# Side-chain swaps in a helical minibinder against a cyanobacterial CheY-subfamily protein

A helix-borne tryptophan, flanked by other aromatic residues and ringed by charged ones, marks the site considered here. The target is a CheY-subfamily protein from Cyanophyceae, possibly one domain of a longer chain, and the design is a 72-residue minibinder. Every structure and outcome below is a computational prediction, and none rests on experiment.

Target sequence: MKTVLVVEDTKSDQLLVQGLLKSMGTEAVICNNADEALEWLNKNTVPDLIMLDIVMPDISGYDLCRKIRGELALEDVPIVFCSTKNEDYDRFWALRQGGNAYLIKPYSPIELMKTVKPYIS

Starting binder sequence: SEERERLRREVRDAGYAVMAIDERLEEVQRRLAARGGAFPEAKRRLAAARESLRQLGDRLFELYHALEDEDQ

Co-folded model of the target and the binder:
């Protein structure tokens, strides 16, 4: 079974992503912030995908991505950013930080599935 | 405002330029890594240069969005 780590502080978004990932036959691990995600990654096997909200209460999703790639040296795990910002500059900046894809909020179930499926199928 | 949008475009273009420079340094880094243990000092200096670029890119990105938020 594939595992997706989801770093999201908004309850309604957590429930949406969790339900959609479950319908795809994957397990969702929900972390409310960057500290929880880093703690989980240090204690567990590398997930098949990480989904990061960019705006979070402690550090940005960009900062967390850099920590995952640098400090944790997890260079190969796919990272998908989620953000309400839809400008090309935002997306290119995310990819330069080490991300693999960018999903614009609000997204439909279809958009989430299309973005995530290449990494968990 | 038109002036705000002009300023934001200039900052964005600077941010793109920083990313382009780092992309070239990323290629240098890949080529040095392919040489195994060779060039240890160059590898350290390259990493420092890329970190400086990342910090500049961060600040330009923050400035770009600050210009959106501070229209007063």
């Amino acid at each position: 079974m594939k595992t997706v780590l989801v770093v999201e502080d908004t309850k309604s978004d957590q429930l949406l992503v969790q339900g959609l990932l479950k319908s795809m036959g994957t397990e969702a691990v929900i972390c409310n912030n960057a500290d929880e995600a880093l703690e989980w990654l240090n204690k567990n096997t590398v997930p098949d995908l990480i989904m990061l909200d960019i705006v979070m209460p402690d550090i940005s999703g960009y900062d967390l991505c850099r920590k995952i790639r640098g400090e944790l040296a997890l260079e190969d795990v796919p990272i998908v950013f989620c953000s309400t910002k839809n400008e090309d500059y935002d997306r290119f900046w995310a990819l330069r930080q080490g991300g693999n894809a960018y999903l614009i909020k609000p997204y439909s179930p279809i958009e989430l599935m299309k973005t995530v499926k290449p990494y968990i199928s | 405002s038109e002036e705000r949008e002009r300023l934001r475009r200039e900052v964005r273009d600077a941010g793109y330029a920083v990313m382009a420079i780092d992309e070239r340094l990323e290629e240098v880094q890949r080529r040095l890594a392919a040489r195994g243990g060779a060039f240890p000092e160059a590898k350290r200096r390259l990493a420092a240069a890329r970190e400086s670029l990342r910090q500049l890119g961060d600040r330009l990105f923050e400035l770009y969005h600050a210009l959106e938020d501070e229209d007063q």

On the target, Trp93 lies with Tyr62, Tyr89 and Phe92, bordered by basic Arg66, Lys85 and Arg96 and acidic Asp63, Glu87 and Asp90. Two binder helices cover this surface. A script chooses the swaps, always in the binder, and each candidate is compared with the baseline, the best design so far.

## 1. Arg12Lys + Arg54His

Arg12, on the binder's first helix, rests against target Tyr89; Arg54, on the second, lies against target Arg66. The calculation favors the candidate, and both swaps enter the baseline.

Lys12 keeps the Tyr89 contact and adds a salt bridge to target Glu87, while His54 still meets Arg66. Elsewhere, binder Val18 reaches Trp93, Gln55 hydrogen-bonds to target Asp63, and Asp58 trades packing against Trp93 for a hydrogen bond. Relief of arginine–arginine repulsion plausibly helps, though neither swap is isolated.

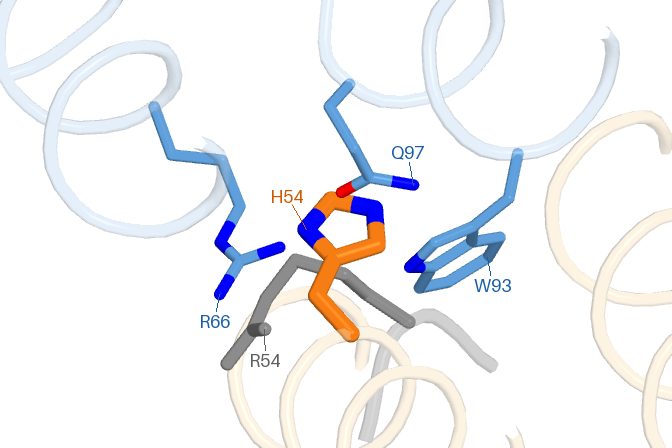
Arg54His near target Arg66, Trp93 and Gln97, with the old side chain gray, the new one orange and target residues blue. Only one of the repeated predictions is pictured each time, with dashes for its possible hydrogen bonds; the text counts only contacts that most of the models share.

## 2. Glu23Asp + His54Ile

Binder Glu23 grazes target Arg96, and His54 leans on Arg66. This pair is strongly disfavored, and no reliable pose emerges. A branched hydrocarbon may suit the charged Arg66 poorly, but there are no contacts to confirm it.

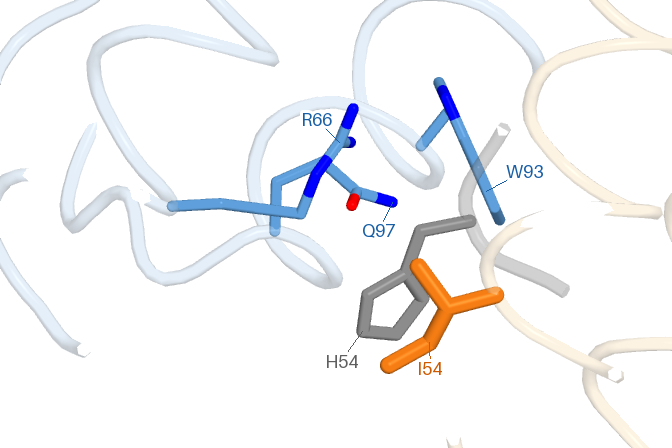
His54Ile with target Arg66, Trp93 and Gln97.

## 3. Glu23Ser + Asp58Glu

Glu23 is marginal, whereas binder Asp58 touches Tyr62, forms a salt bridge with Arg66 and hydrogen-bonds to Trp93, close to the like-charged Asp63. The calculation is essentially indifferent, so the baseline stays.

Ser23 remains marginal. Glu58, still near Asp63, only packs against Trp93, and the Val18 and Gln55 contacts disappear. Binder Glu51 and His54 now make polar contacts with Arg66, which may compensate.

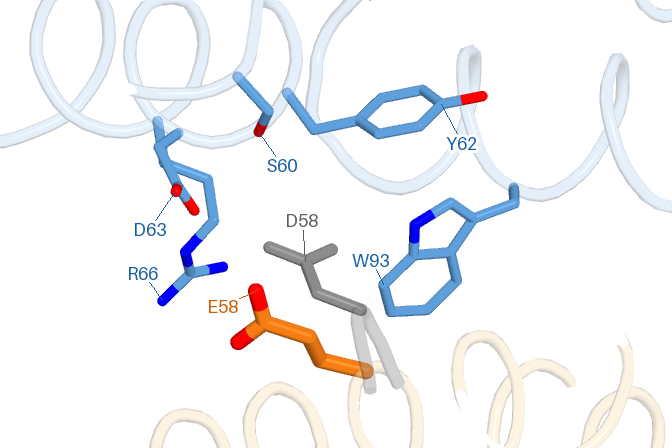
Asp58Glu among target Ser60, Tyr62, Asp63, Arg66 and Trp93.

## 4. Asp22Gln + Gln55Lys

Binder Asp22 forms a salt bridge with Arg96, and Gln55 a hydrogen bond with Asp63. The candidate is disfavored by the calculation.

Gln22 only brushes Trp93 and Arg96, and Lys55 finds no lasting partner, despite the nearby acid. Binder Arg50 no longer sits close to Arg96, but that relief apparently fails to offset the lost polar bonds.

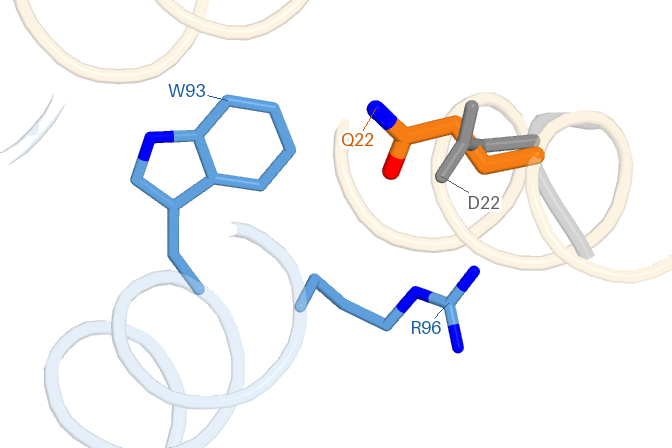
Asp22Gln beside target Trp93 and Arg96.

## 5. Glu26Phe + Gln55Ser

Binder Glu26 also pairs with Arg96, while Gln55 bonds to Asp63. The calculation weighs heavily against these swaps and cannot place the binder with confidence. Phenylalanine cannot form a salt bridge and serine may be too short to reach Asp63; either could contribute.

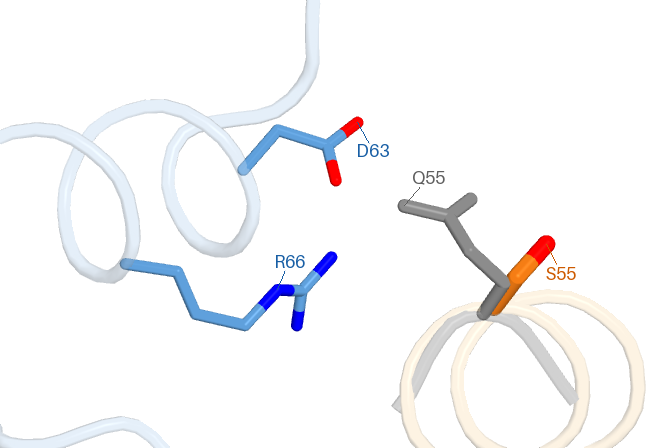
Gln55Ser near target Asp63 and Arg66.

## 6. Glu26Ala + His54Ser

Small residues replace Glu26, a partner of Arg96, and His54, the neighbor of Arg66. The result is disfavored.

Ser54 preserves contact with Arg66, but Ala26 scarcely reaches Arg96. That arginine loses binder Met19 and gains packing and a backbone hydrogen bond from Asp22. The missing Glu26 salt bridge is the likelier cost.

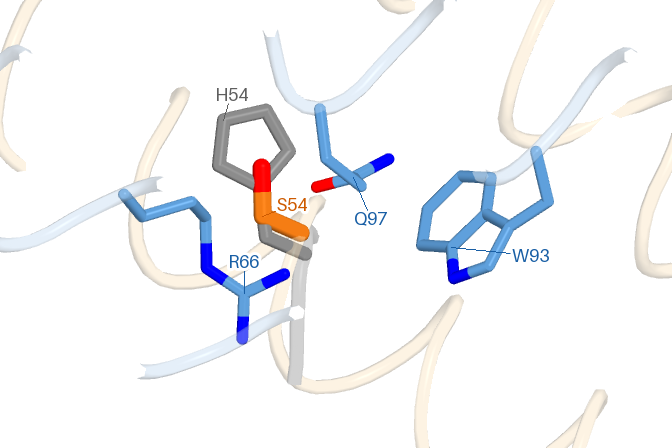
His54Ser with target Arg66, Trp93 and Gln97.

## 7. Leu53Asn + His54Asn

Binder Leu53 has no persistent target contact, and adjacent His54 lies against Arg66. Neither favored nor disfavored, the candidate is not carried forward.

Asn53 stays out of the interface, while Asn54 touches both Arg66 and Trp93. Binder Glu51 gains a salt bridge to Arg66 but approaches the negative Asp63, perhaps a balanced exchange. Position 54 seems able to accept another neutral polar residue.

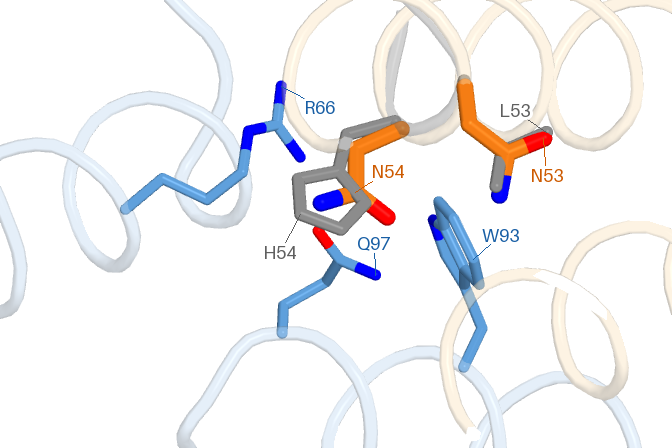
His54Asn and Leu53Asn with target Arg66, Trp93 and Gln97.

## 8. Asp22Trp + Tyr64Gln

Asp22 pairs with Arg96; binder Tyr64 hydrogen-bonds to Glu87 and lies against both Glu87 and Tyr89. The calculation strongly disfavors the combination, leaving the pose unresolved. Removing a charge pair at one end of the site and an aromatic ring at the other may weaken both anchors.

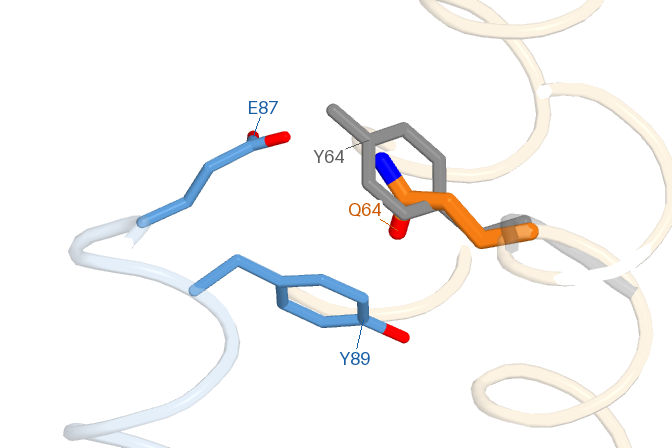
Tyr64Gln, overlaid on the baseline's pose, with target Glu87 and Tyr89.

## 9. Val18Trp + Arg50Gln

Val18 nestles against Trp93, and Arg50 sits near the similarly charged Arg96. This candidate is disfavored by a wide margin and yields no dependable complex. Neutralizing Arg50 should ease repulsion, so crowding by the bulky Trp18 is a reasonable, though unproven, explanation.

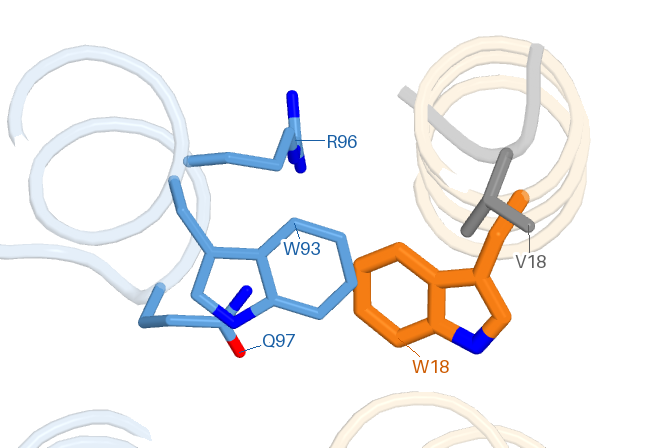
Val18Trp beside target Trp93, Arg96 and Gln97.

## 10. Met19Asn + Asp58Tyr

Binder Met19 spans Tyr89, Phe92, Trp93 and Arg96, while Asp58 links Arg66 and Trp93. The calculation disfavors replacing them this way.

Asn19 retains Phe92 and hydrogen-bonds to Arg96 but loses Tyr89 and Trp93; Tyr58 merely rests against Trp93. The Val18 and Gln55 contacts go, as does binder Tyr16's hydrogen bond to the Tyr89 backbone. Glu51 and His54 bond to Arg66, much as in candidate 3, so thinner coverage of the aromatic patch may explain the deficit.

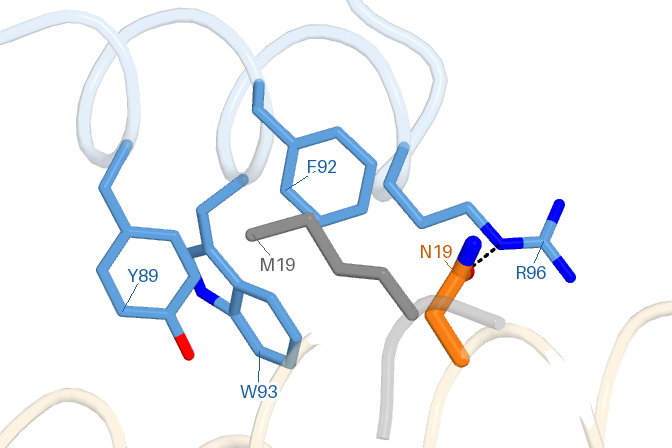
Met19Asn among target Tyr89, Phe92, Trp93 and Arg96.

## 11. Gly57Val + Glu68Pro

Binder Gly57 lightly touches Tyr89 and Trp93, and Glu68 lies near the like-charged Glu87. The pair is heavily disfavored, with no trustworthy pose. Valine could crowd the rings, and proline, lacking a backbone amide hydrogen, could distort the second helix.

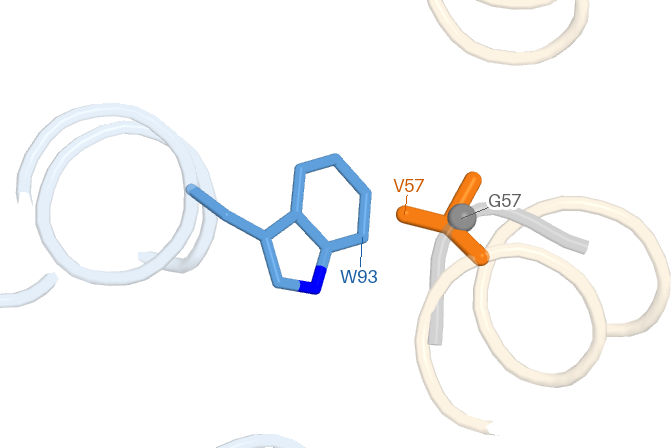
Gly57Val next to target Trp93.

## 12. Arg50Glu + Gly57Ala

Here the charge of Arg50, near Arg96, is reversed, and Gly57, beside Trp93, gains a methyl group. The calculation comes down firmly against the candidate and finds no convincing placement. Since glutamate should complement Arg96, lack of room at position 57 is a plausible cause, although Arg50 may have some unseen role.

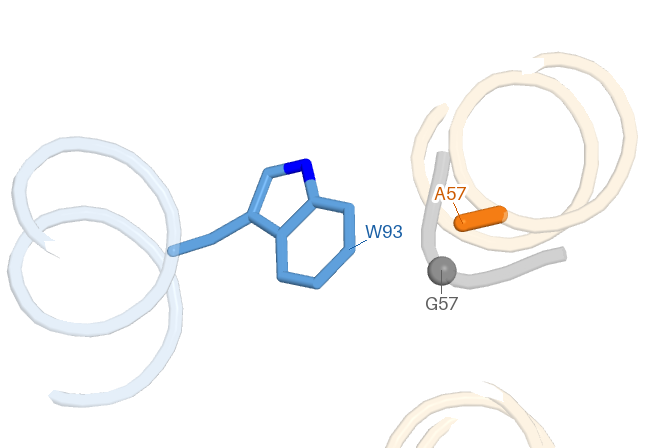
Gly57Ala next to target Trp93.

## 13. Asp22Asn + Leu53Tyr

Asp22 bridges to Arg96, whereas Leu53 makes no steady contact with the target. These swaps are sharply disfavored, and the pose becomes uncertain. Asparagine keeps aspartate's shape without its charge, suggesting that the charge matters, but the larger Tyr53 could also disturb the binder.

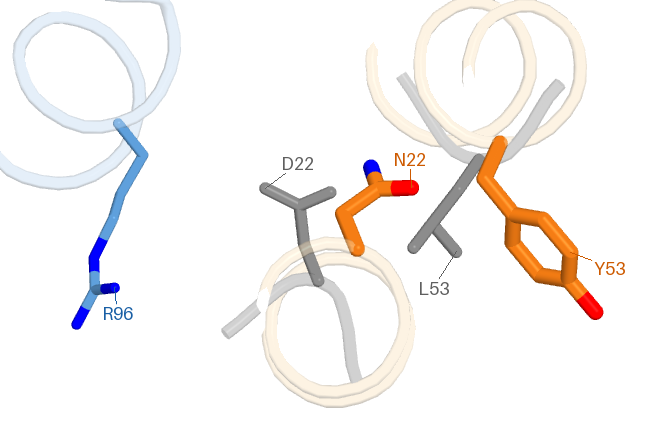
Asp22Asn and Leu53Tyr with target Arg96.

## 14. His54Arg + His65Glu

His54 contacts Arg66; binder His65 lies against Lys85 and hydrogen-bonds to Asp90. Strongly disfavored by the calculation, the candidate has no credible docked structure. Arg54 restores a like-charge pair that the starting design accommodated, so suspicion falls more on Glu65, which would bring negative charge toward Asp90.

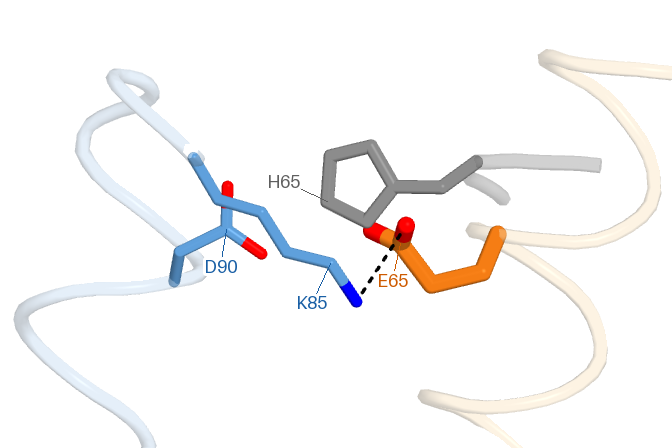
His65Glu near target Lys85 and Asp90.

## 15. Glu26Asp + Gly57Ala

The acid at position 26, paired with Arg96, is shortened, and alanine again replaces the glycine near Trp93. The calculation disfavors this markedly and settles on no pose. Aspartate may fall short of Arg96, but every enlargement of Gly57 has had this result, hinting at a tight fit despite the accompanying swaps.

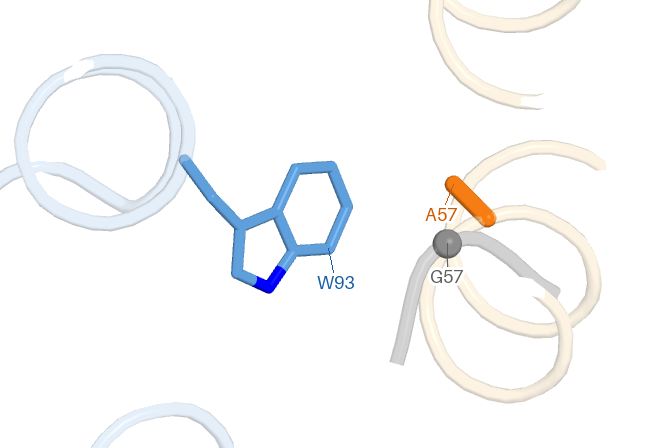
Gly57Ala beside target Trp93.

## 16. Ala20Arg + Phe61Leu

Binder Ala20 has no stable target contact, while Phe61 sits among Tyr62, Tyr89, Asp90 and Trp93. The candidate is strongly favored by the calculation and becomes the baseline.

Leu61 keeps the aromatic neighbors, leaves Asp90 and gains a backbone hydrogen bond with Tyr89. The smaller side chain may let the helix seat better. Arg20 remains clear of the target, yet it could stabilize the binder, so leucine cannot take sole credit.

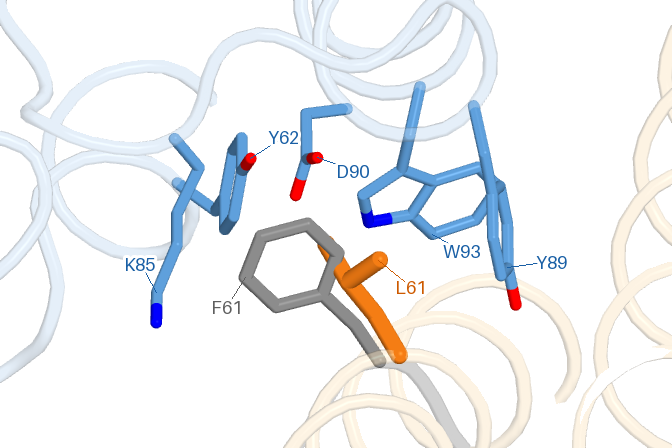
Phe61Leu among target Tyr62, Lys85, Tyr89, Asp90 and Trp93.

## 17. Tyr16Leu + Met19Lys

Tyr16 lies against Tyr89 and Phe92 and hydrogen-bonds to the Tyr89 backbone; Met19 stretches from those rings to Trp93 and Arg96. Against the new baseline, the pair is disfavored.

Leu16 only skims Phe92, and Lys19 retains just Phe92 and Arg96. A salt bridge from binder Lys12 to target Asp88 apparently cannot replace the lost aromatic contacts.

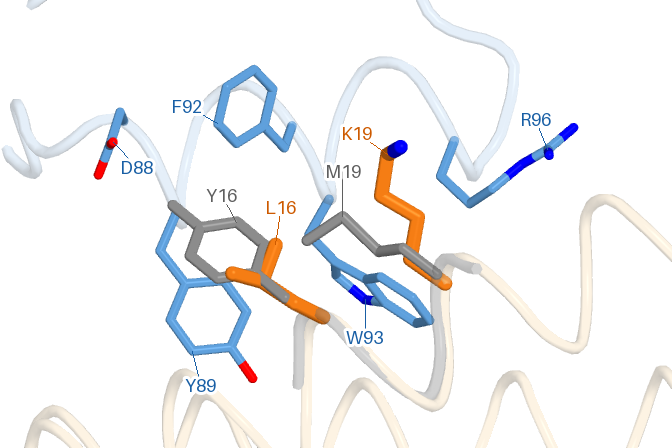
Met19Lys and Tyr16Leu with target Asp88, Tyr89, Phe92, Trp93 and Arg96.

## 18. Val18Phe + Tyr64Ala

Val18 touches Trp93, and Tyr64 engages Glu87 and Tyr89. The calculation disfavors the candidate by a large margin.

Phe18, though bigger, holds no steady target contact, and Ala64 loses Glu87 and hardly reaches Tyr89. Lys12 regains a salt bridge to Glu87, but the losses around the target's rings probably dominate.

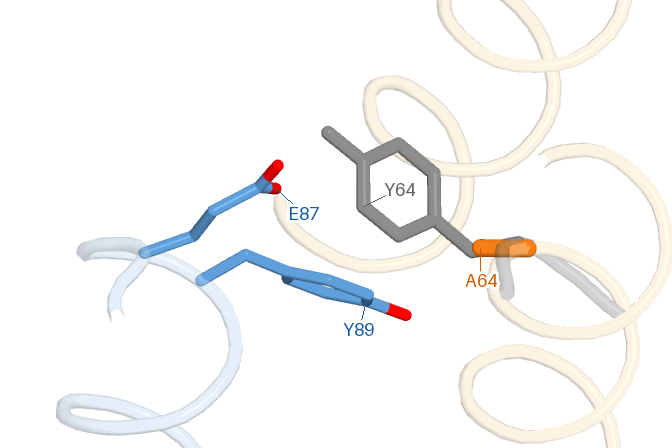
Tyr64Ala beside target Glu87 and Tyr89.

## 19. Arg8His + His65Gln

Binder Arg8 forms a salt bridge with Glu87, and His65 contacts Lys85 and Asp90. This combination is strongly disfavored, with no well-defined pose. Histidine is shorter than arginine and mostly neutral, and glutamine may not reproduce the fit of the His65 ring; their shares cannot be separated.

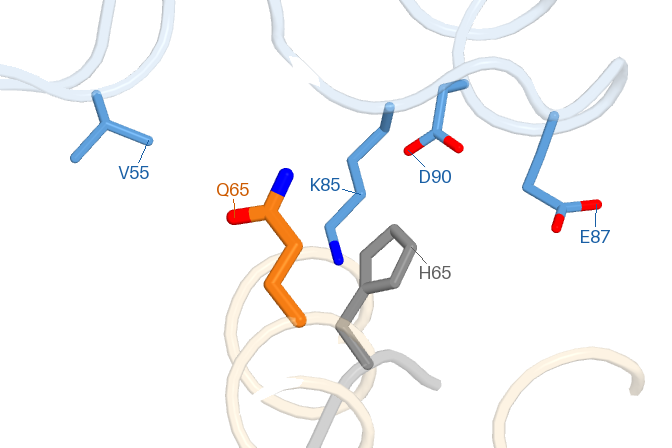
His65Gln with target Val55, Lys85, Glu87 and Asp90.

## What the target asks of a binder

The best design is candidate 16, carrying Arg12Lys + Ala20Arg + Arg54His + Phe61Leu. It is strongly favored over the start, and its interface is predicted with confidence.

Final binder sequence: SEERERLRREVKDAGYAVMRIDERLEEVQRRLAARGGAFPEAKRRLAAARESLHQLGDRLLELYHALEDEDQ

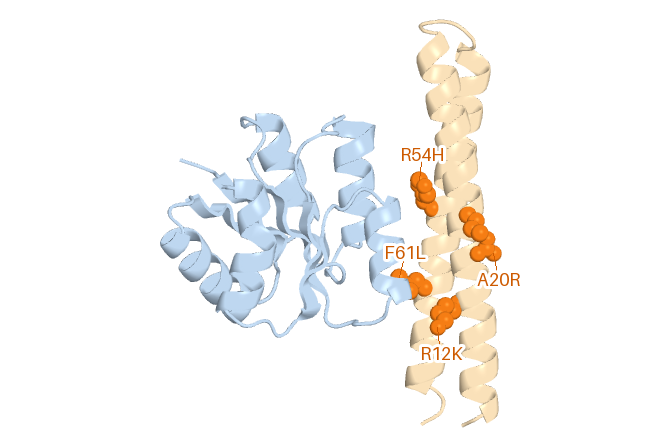
The final complex, with the target pale blue, the binder pale orange and side chains that differ from the start as orange spheres.

The predictions favor close-fitting coverage of target Tyr89, Phe92 and Trp93. In the binder this means a tyrosine at 16 that also bonds to the Tyr89 backbone, a compact valine at 18, a flexible nonpolar methionine at 19, leucine at 61 and tyrosine at 64, with glycine leaving room at 57.

Around that center they favor polar complements: binder Asp22 and Glu26 for target Arg96, Arg8 for Glu87, His65 for Lys85 and Asp90, and histidine or asparagine at 54 beside Arg66. Asp58 and Gln55 serve Arg66 and Asp63, although their bonds appear replaceable when other contacts form.

Because swaps always come in pairs, these assignments remain inferences. The calculations argue against adding bulk at 18 or 57, neutralizing the acids facing Arg96, replacing the rings at 16, 64 or 65, and putting short polar or charged side chains at 19.